The surface this antibody covers, on a lipoyl-binding domain-containing protein from Bacillaceae, is made of short strands and the loops beside them. It mixes aliphatic and aromatic side chains with charged ones and with exposed backbone.

Target sequence: MMEYEVFPKRWGNGQIITSPVKGSVVCIRVETGGKVLEQELIVMIREERGNVKQILTGTNGIVDKVSVKVGDKVVRGDVLLFIKEVL

Starting antibody Fv: VH: QVQLVQSGAEVKKPGSSVKVSCKASGGILSRLLISWVRQAPGQGLEWMGWILPIIGITNYAQKFQGRVIITADESSNTAYMELNSLKSEDTAVYYCAKVFLEISERTGPATITPLDIWGQGTMVTVSS VL: DIVLTQTPLSLPVSLGDQASISCRSSQSLLNSDGDNLLHWYLQKPGQSPKLLIYKASNRASGVPDRFSGSGSGTDFTLKISRVEAEDLGVYFCSQSAGKFTFTFGAGTKLELK

A model of the two together, with the target as the first chain:
Amino acid sequence: MMEYEVFPKRWGNGQIITSPVKGSVVCIRVETGGKVLEQELIVMIREERGNVKQILTGTNGIVDKVSVKVGDKVVRGDVLLFIKEVL
Amino acid sequence: QVQLVQSGAEVKKPGSSVKVSCKASGGILSRLLISWVRQAPGQGLEWMGWILPIIGITNYAQKFQGRVIITADESSNTAYMELNSLKSEDTAVYYCAKVFLEISERTGPATITPLDIWGQGTMVTVSS
Amino acid sequence: DIVLTQTPLSLPVSLGDQASISCRSSQSLLNSDGDNLLHWYLQKPGQSPKLLIYKASNRASGVPDRFSGSGSGTDFTLKISRVEAEDLGVYFCSQSAGKFTFTFGAGTKLELK
């Protein structure tokens, strides 16, 4: 199993989290309104070949919105969630 | 793969408004970044703005600031571009297009790359 | 704003010719990762633009290998090694390096002599 860290992109007052791969969402460790800490694992995506990508936060913050559920299929570049930064 | 399906052609009078729709068929709008680009007859491409539907934030080209409103409706899976105070020079084909957001597998800033999926275009004719 | 200048604006060719289109940027399009954020689109008559080349030299899926992109920083070139009838249309360069904005070149019309 090959795993990668993916850091969110800064947009306005927060960060968007996008999928690095085409695959299926196998784990979501956060929910809307939940607090997250920098380097926290938030989403895992299984590729078609079976490898799992681990997605971490790049900031402390509050999860503002989640656009995926476990079992959902995603493609590379899909926006998965948005984290509002806490300063 | 997502397809961007736009509303049909419109004929408008000067001073009115137009609202063009862009449905994310086969995809989920809140997972996309949607840009709007127009093309006057016989002319080049002109970027108008984009929307990040997950949180509803927008960025408009300065030329269109104050006249364009880009919105997203997650329940209908559709983005909209509204252009107000129409003039004859607003006669153009209006496209929506998906922006590809490249992800570094290492720490680094977000990179906006190309418009990889385009809608079919919507002709808007403004005639007096 | 980043200005893109395409030359020529019109490029008459015969089928089988090599064609070369230039795009020059008023600012460097090279980002901190070493990527040139310059892209090429083809718009065939009556169609939406379609992506040909991204990040200066990468062919999009399904684009024939007779298309190649090159250049770095401010000067970029799109080449077609043997022009076919399906290649006729207007070519646009575009940049995505400016703070979440896009600009386009004026276009180059590839047309038969």

Numbering is sequential along each chain; antibody residues are marked heavy or light, and all others belong to the target. Every structure and verdict here is a computed prediction, untested by experiment.

At the outset, heavy Arg31 in CDR-H1 forms a salt bridge with Asp72, hydrogen-bonds to the backbone of Ser67, Lys73 and Val79, and lies against Val68 and Asp78. In CDR-H2, heavy Ile54 and Ile55 cover Lys65, Val79, Leu81 and Phe82. Hydrophobic residues from both chains surround Trp11, while CDR-H3 reaches Lys9, Thr18 and Arg76. Each variant is compared with the incumbent, the best design so far.

The first variant, heavy Arg31Leu/Thr107Phe/Pro109Asp, is predicted to be damaging. It has no reliable pose, so its contacts are unknown. Leucine cannot reproduce the arginine's salt bridge or side-chain hydrogen bonds, a plausible cost, but the CDR-H3 mutations near Phe7 and Lys9 may share the blame.

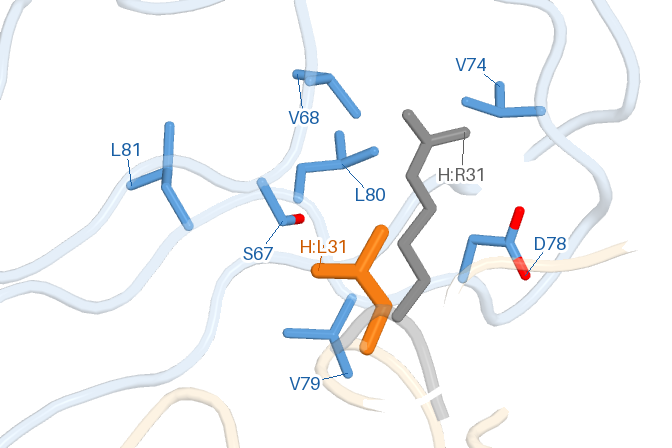
Heavy Arg31Leu overlaid on the earlier pose near Ser67, Val68, Asp78 and Val79, with the old side chain gray, the new one orange and target residues blue. Only one of the repeated predictions is pictured each time, with dashes for its possible hydrogen bonds; the text counts only contacts that most of the models share.

Heavy Gly108Asp is predicted to be advantageous and becomes the incumbent. The glycine only grazes Lys9, and the aspartate makes no persistent contact with the target. The contacts do not explain the gain, though replacing a flexible glycine could alter the shape of CDR-H3.

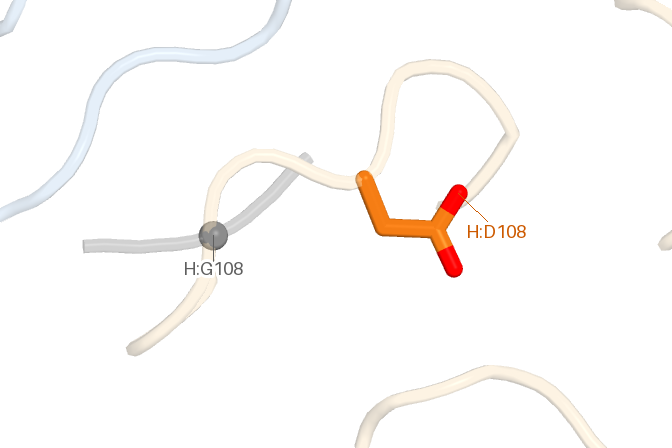
Heavy Gly108Asp, with the earlier antibody overlaid on the variant's pose and no target residue near enough to draw.

For heavy Leu101Lys, the prediction is severe damage. The incumbent's leucine sits against Trp11, Ile16 and Thr18, whereas the variant finds no dependable pose. A charged amine is probably a poor fit for this largely nonpolar patch.

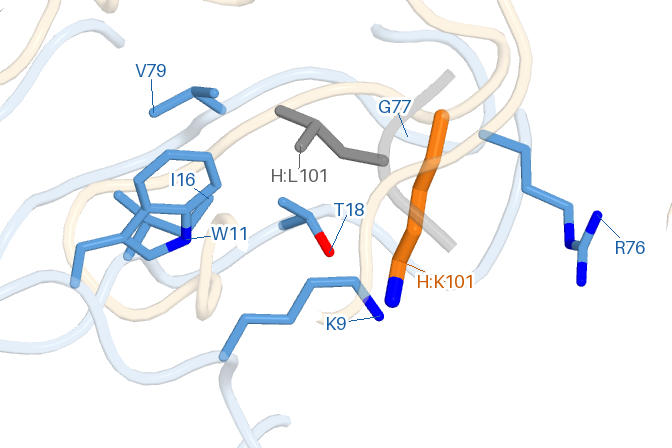
Heavy Leu101Lys overlaid on the earlier pose, among Trp11, Ile16, Thr18 and Val79.

Its neighbour's mutation, heavy Phe100Pro, is also predicted to be highly damaging. The phenylalanine rests against Arg76, and with proline the complex cannot be modelled with confidence. Proline removes the aromatic surface and constrains the backbone at the base of CDR-H3; either could be responsible.

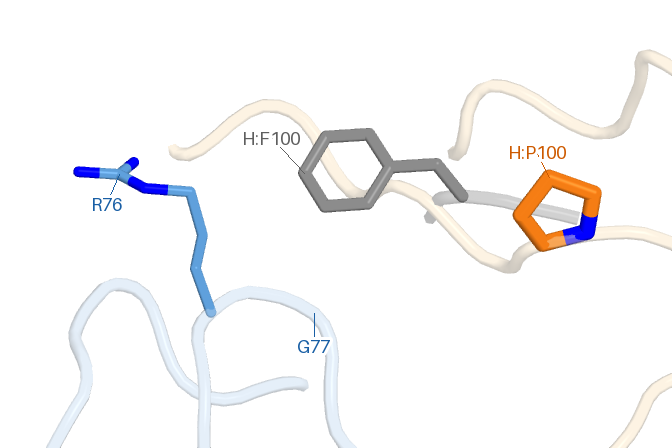
Heavy Phe100Pro beside Arg76 and Gly77.

Heavy Ile54Leu/Ile103Ser/Pro109Val is predicted to be advantageous, and all three mutations are carried forward. Heavy Leu54 keeps the contacts with Lys65 and Leu81 and exchanges Val79 for Ser67, while heavy Leu52 picks up Val79 and Phe82 and heavy Ile55 reaches Asp64. Heavy Ser103 stays against Pro20, as the isoleucine did, and adds a hydrogen bond to Thr18. Heavy Val109 merely brushes Lys9, and heavy Arg31 loses its bond to Ser67. Better CDR-H2 packing and the new hydrogen bond are both credible causes, but cannot be separated.

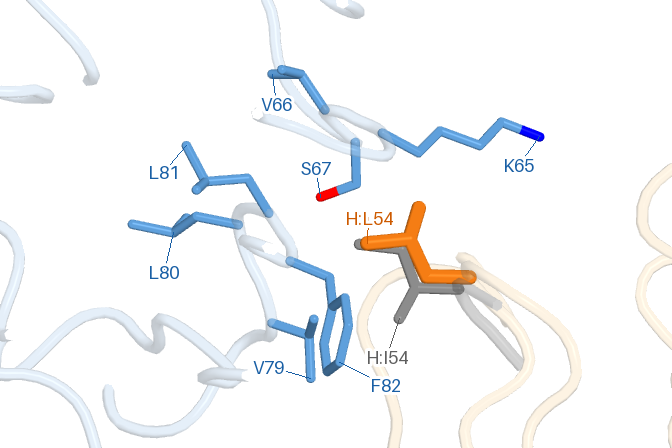
Heavy Ile54Leu near Lys65, Ser67, Val79 and Leu81.

Damage is predicted for heavy Ser30Asn/Leu52Val/Ser103Lys. The pose shifts, and the shorter heavy Val52 touches Trp11 and Ile16 but no longer Val79 or Phe82. Heavy Lys103 gives up the Thr18 hydrogen bond and the Pro20 contact for a glancing touch on Leu56; heavy position 30 stays peripheral. New contacts with Phe7 apparently fail to offset these losses.

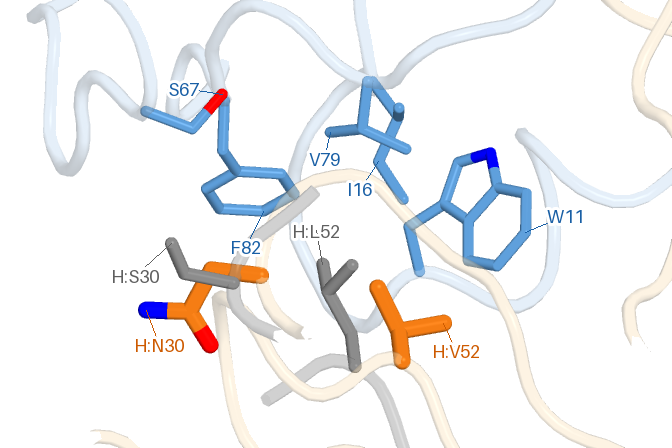
Heavy Leu52Val and Ser30Asn, with Trp11, Ile16, Ser67, Val79 and Phe82.

Heavy Arg31Lys preserves the charge, yet is predicted to be severely damaging. Lysine retains the hydrogen bonds to the Lys73 and Val79 backbone and the contact with Asp78, but loses both the Asp72 salt bridge and the packing on Val68. Positive charge alone is evidently insufficient. The site seems to reward a broad, flat group that can reach Asp72.

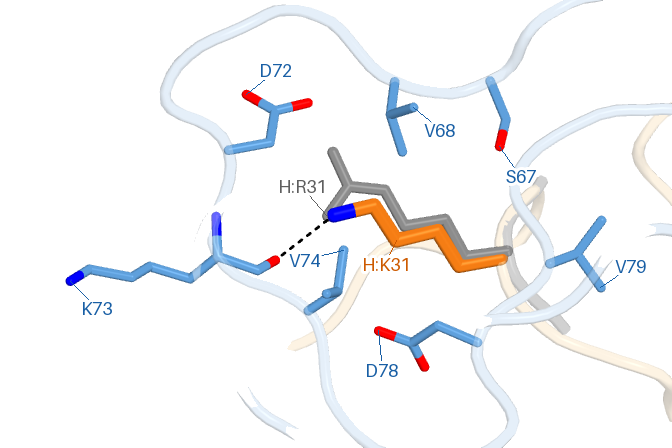
Heavy Arg31Lys among Val68, Asp72, Lys73, Asp78 and Val79.

A large penalty is predicted for heavy Ile55Trp, making it another damaging mutation. Isoleucine fits against Asp64, Lys65 and Phe82, while tryptophan yields no trustworthy pose. The indole may be too bulky for that space.

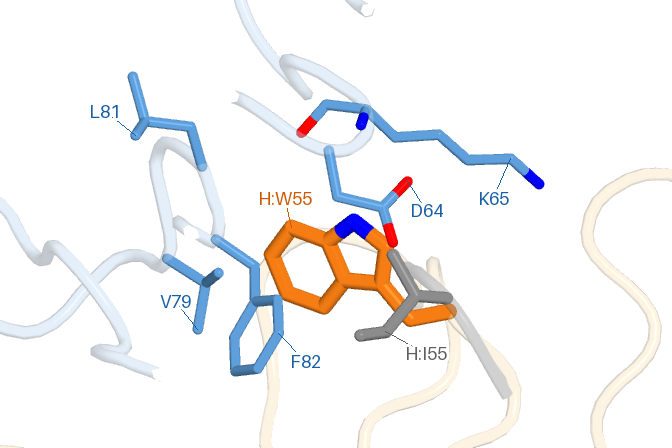
Heavy Ile55Trp near Asp64, Lys65 and Phe82.

Combining heavy Ile55Leu/Ser103Asp with light Phe100Trp is predicted to be very damaging. Again the pose is unresolved. The mutations reshape the side chain on Phe82, put a charge beside Thr18 and Pro20, and enlarge the ring lying against Arg10 and Trp11. Any of these could disturb the fit.

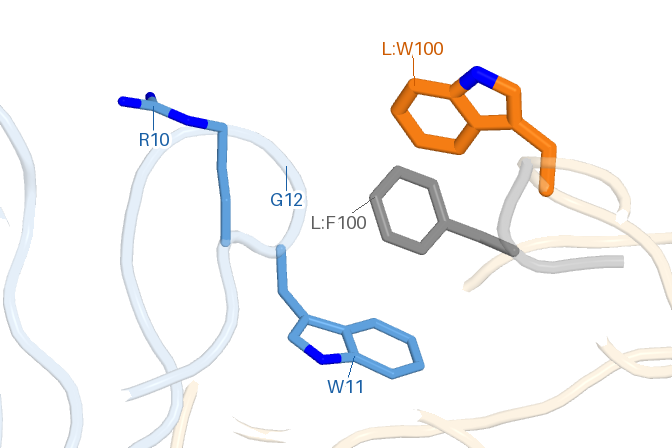
Light Phe100Trp overlaid on the earlier pose, beside Arg10, Trp11 and Gly12.

Heavy Ile57Lys is predicted to be advantageous and joins the incumbent. The isoleucine touches Phe82, whereas the lysine lies against Trp11; heavy Ile55 meanwhile loses Asp64. Lysine's long aliphatic stem can cover an indole while its amine stays solvated or interacts with the ring, which may account for the gain.

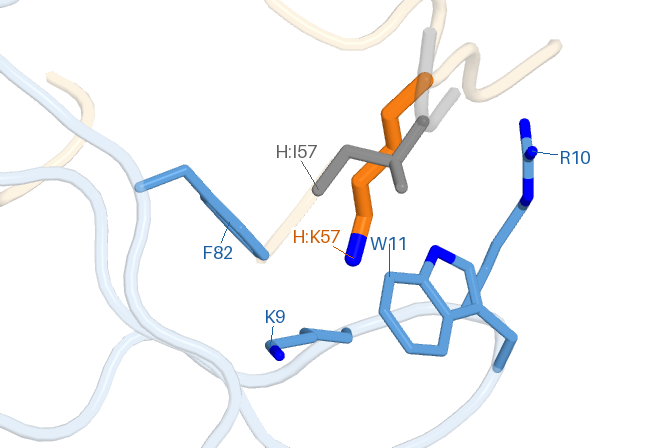
Heavy Ile57Lys with Lys9, Arg10, Trp11 and Phe82.

Light Phe100Gly, in CDR-L3, is predicted to be damaging. The ring, which in this incumbent rests on Pro8, leaves no lasting contact behind once removed. Heavy Arg31 and Ser103 regain contacts with Ser67 and Pro20, but these seemingly cannot replace the aromatic cover on the target's N-terminal loop.

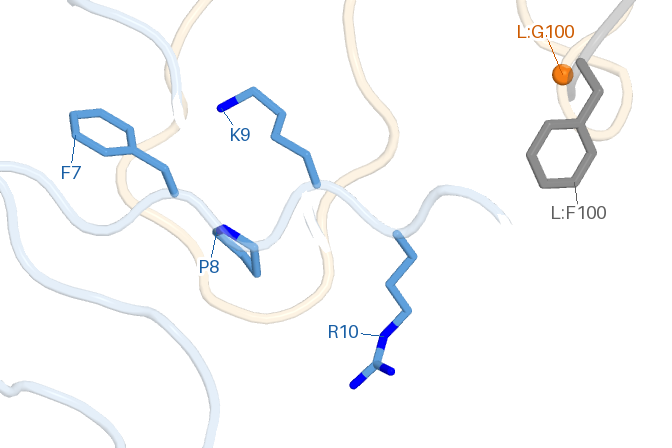
Light Phe100Gly beside Phe7, Pro8, Lys9 and Arg10.

The prediction for heavy Leu101Ala is damaging as well. The pose moves, packing on Thr18 gives way to a hydrogen bond from the alanine's backbone, and heavy Phe100 gains Gly77. Together with the lysine variant, this suggests that the position needs nonpolar volume.

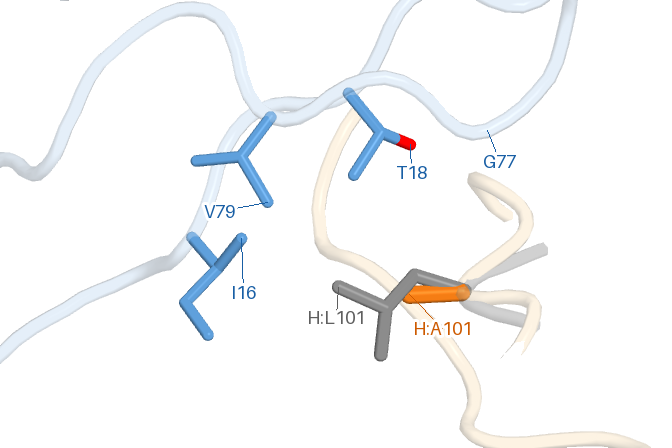
Heavy Leu101Ala near Ile16, Thr18, Gly77 and Val79.

Heavy Leu54Gly is predicted to do great damage. Packing on Lys65, Ser67 and Leu81 disappears, leaving a backbone hydrogen bond to Lys65. As the pose shifts, heavy Phe100 loses Arg76 and heavy Arg31 gains a salt bridge with Asp78. The new polar contacts appear to be poor compensation for an aliphatic anchor.

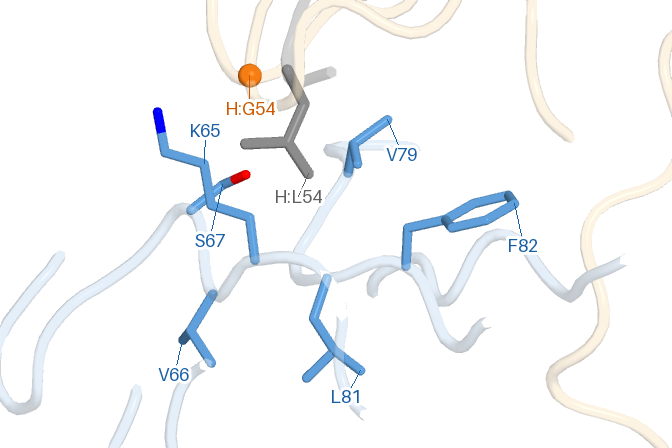
Heavy Leu54Gly near Lys65, Ser67, Val79 and Leu81.

Heavy Arg31Tyr/Ser103Ala/Asp108Gly is predicted to be advantageous and takes over as incumbent, restoring the original glycine. Heavy Tyr31 replaces the Asp72 salt bridge with a hydrogen bond, packs against Ser67, Val68 and Asp78, and keeps the backbone bond to Val79, though not that to Lys73. It thus supplies what lysine lacked, without any charge. Heavy Ala103 trades a hydrogen bond to Thr18 for packing on Thr18 and Pro20.

The pose shifts here too. Heavy Asp108 had by now come to pair with the Thr18 backbone and touch Pro20 and Ile55; glycine sheds that packing but bonds more extensively to Thr18. Heavy Glu105 and Arg106 gain backbone hydrogen bonds to Lys53 and Leu56, and heavy Thr107 settles on Leu56. CDR-H3 may simply lie better along the strands, but no single mutation can be credited.

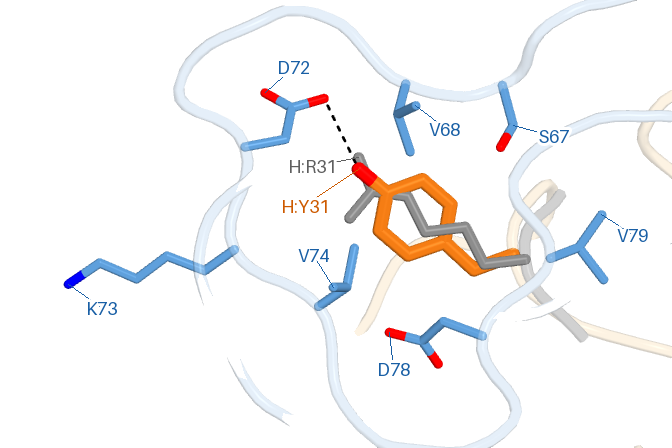
Heavy Arg31Tyr among Ser67, Val68, Asp72, Asp78 and Val79.

Heavy Leu101Tyr is predicted to be strongly damaging. Tyrosine touches Ile16 and Val79 as well as Thr18, but the leucine's backbone hydrogen bond to Thr18 is lost, as is the packing of heavy Ala110 on that residue. Despite added contacts elsewhere, the larger ring probably prises the loop away from the strand.

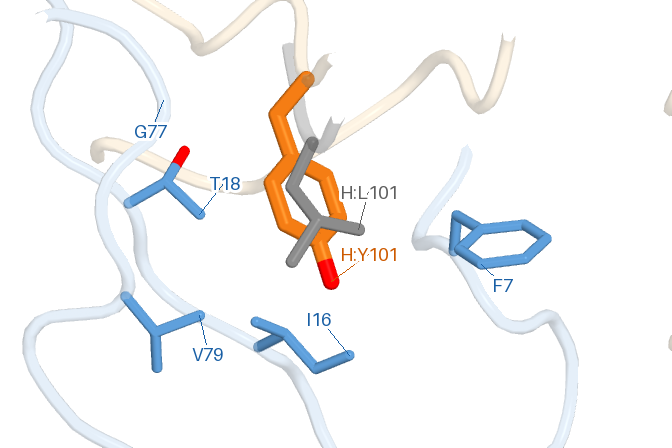
Heavy Leu101Tyr near Ile16, Thr18 and Val79.

The best design is therefore the incumbent carrying heavy Arg31Tyr/Ile54Leu/Ile57Lys/Ile103Ala/Pro109Val, with the light chain unchanged. Its modelled interface is confident and is predicted to be far better than the starting one.

Final sequence: VH: QVQLVQSGAEVKKPGSSVKVSCKASGGILSYLLISWVRQAPGQGLEWMGWILPLIGKTNYAQKFQGRVIITADESSNTAYMELNSLKSEDTAVYYCAKVFLEASERTGVATITPLDIWGQGTMVTVSS VL: DIVLTQTPLSLPVSLGDQASISCRSSQSLLNSDGDNLLHWYLQKPGQSPKLLIYKASNRASGVPDRFSGSGSGTDFTLKISRVEAEDLGVYFCSQSAGKFTFTFGAGTKLELK

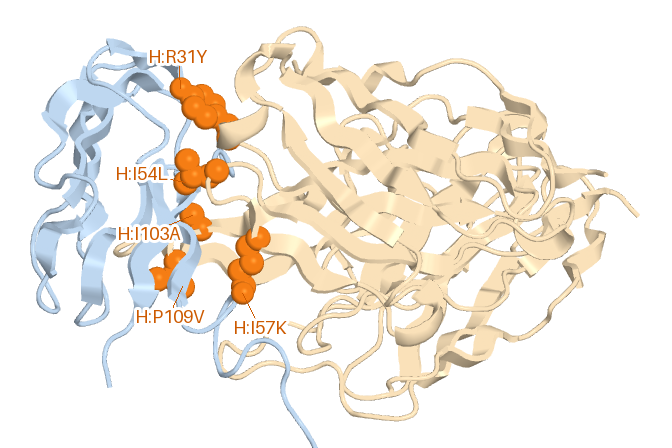
The final complex, with the target pale blue, the antibody pale orange and side chains that differ from the start as orange spheres.

For this target, the predictions favor a large, flat side chain at heavy 31 that covers Val68 and bonds to Asp72: tyrosine or arginine, but not lysine. The patch around Lys65, Leu81 and Phe82 suits medium aliphatic residues, with leucine at heavy 52 and 54 and isoleucine at heavy 55. Trp11 is covered by heavy Leu33, Trp50, Ile112 and Lys57, and light Phe100 is worth keeping against the same N-terminal loop.

In CDR-H3, they favor phenylalanine at heavy 100 and leucine at heavy 101, where smaller, larger and charged replacements all fare worse. Small residues at heavy 103 and 108 accompany the best pose, in which the loop's backbone pairs with Ile16, Thr18 and Leu56 and heavy Glu105 forms a salt bridge with Lys53. The changes to avoid are proline at heavy 100, tryptophan at heavy 55, glycine in place of a packing side chain and, less certainly, charge at heavy 103.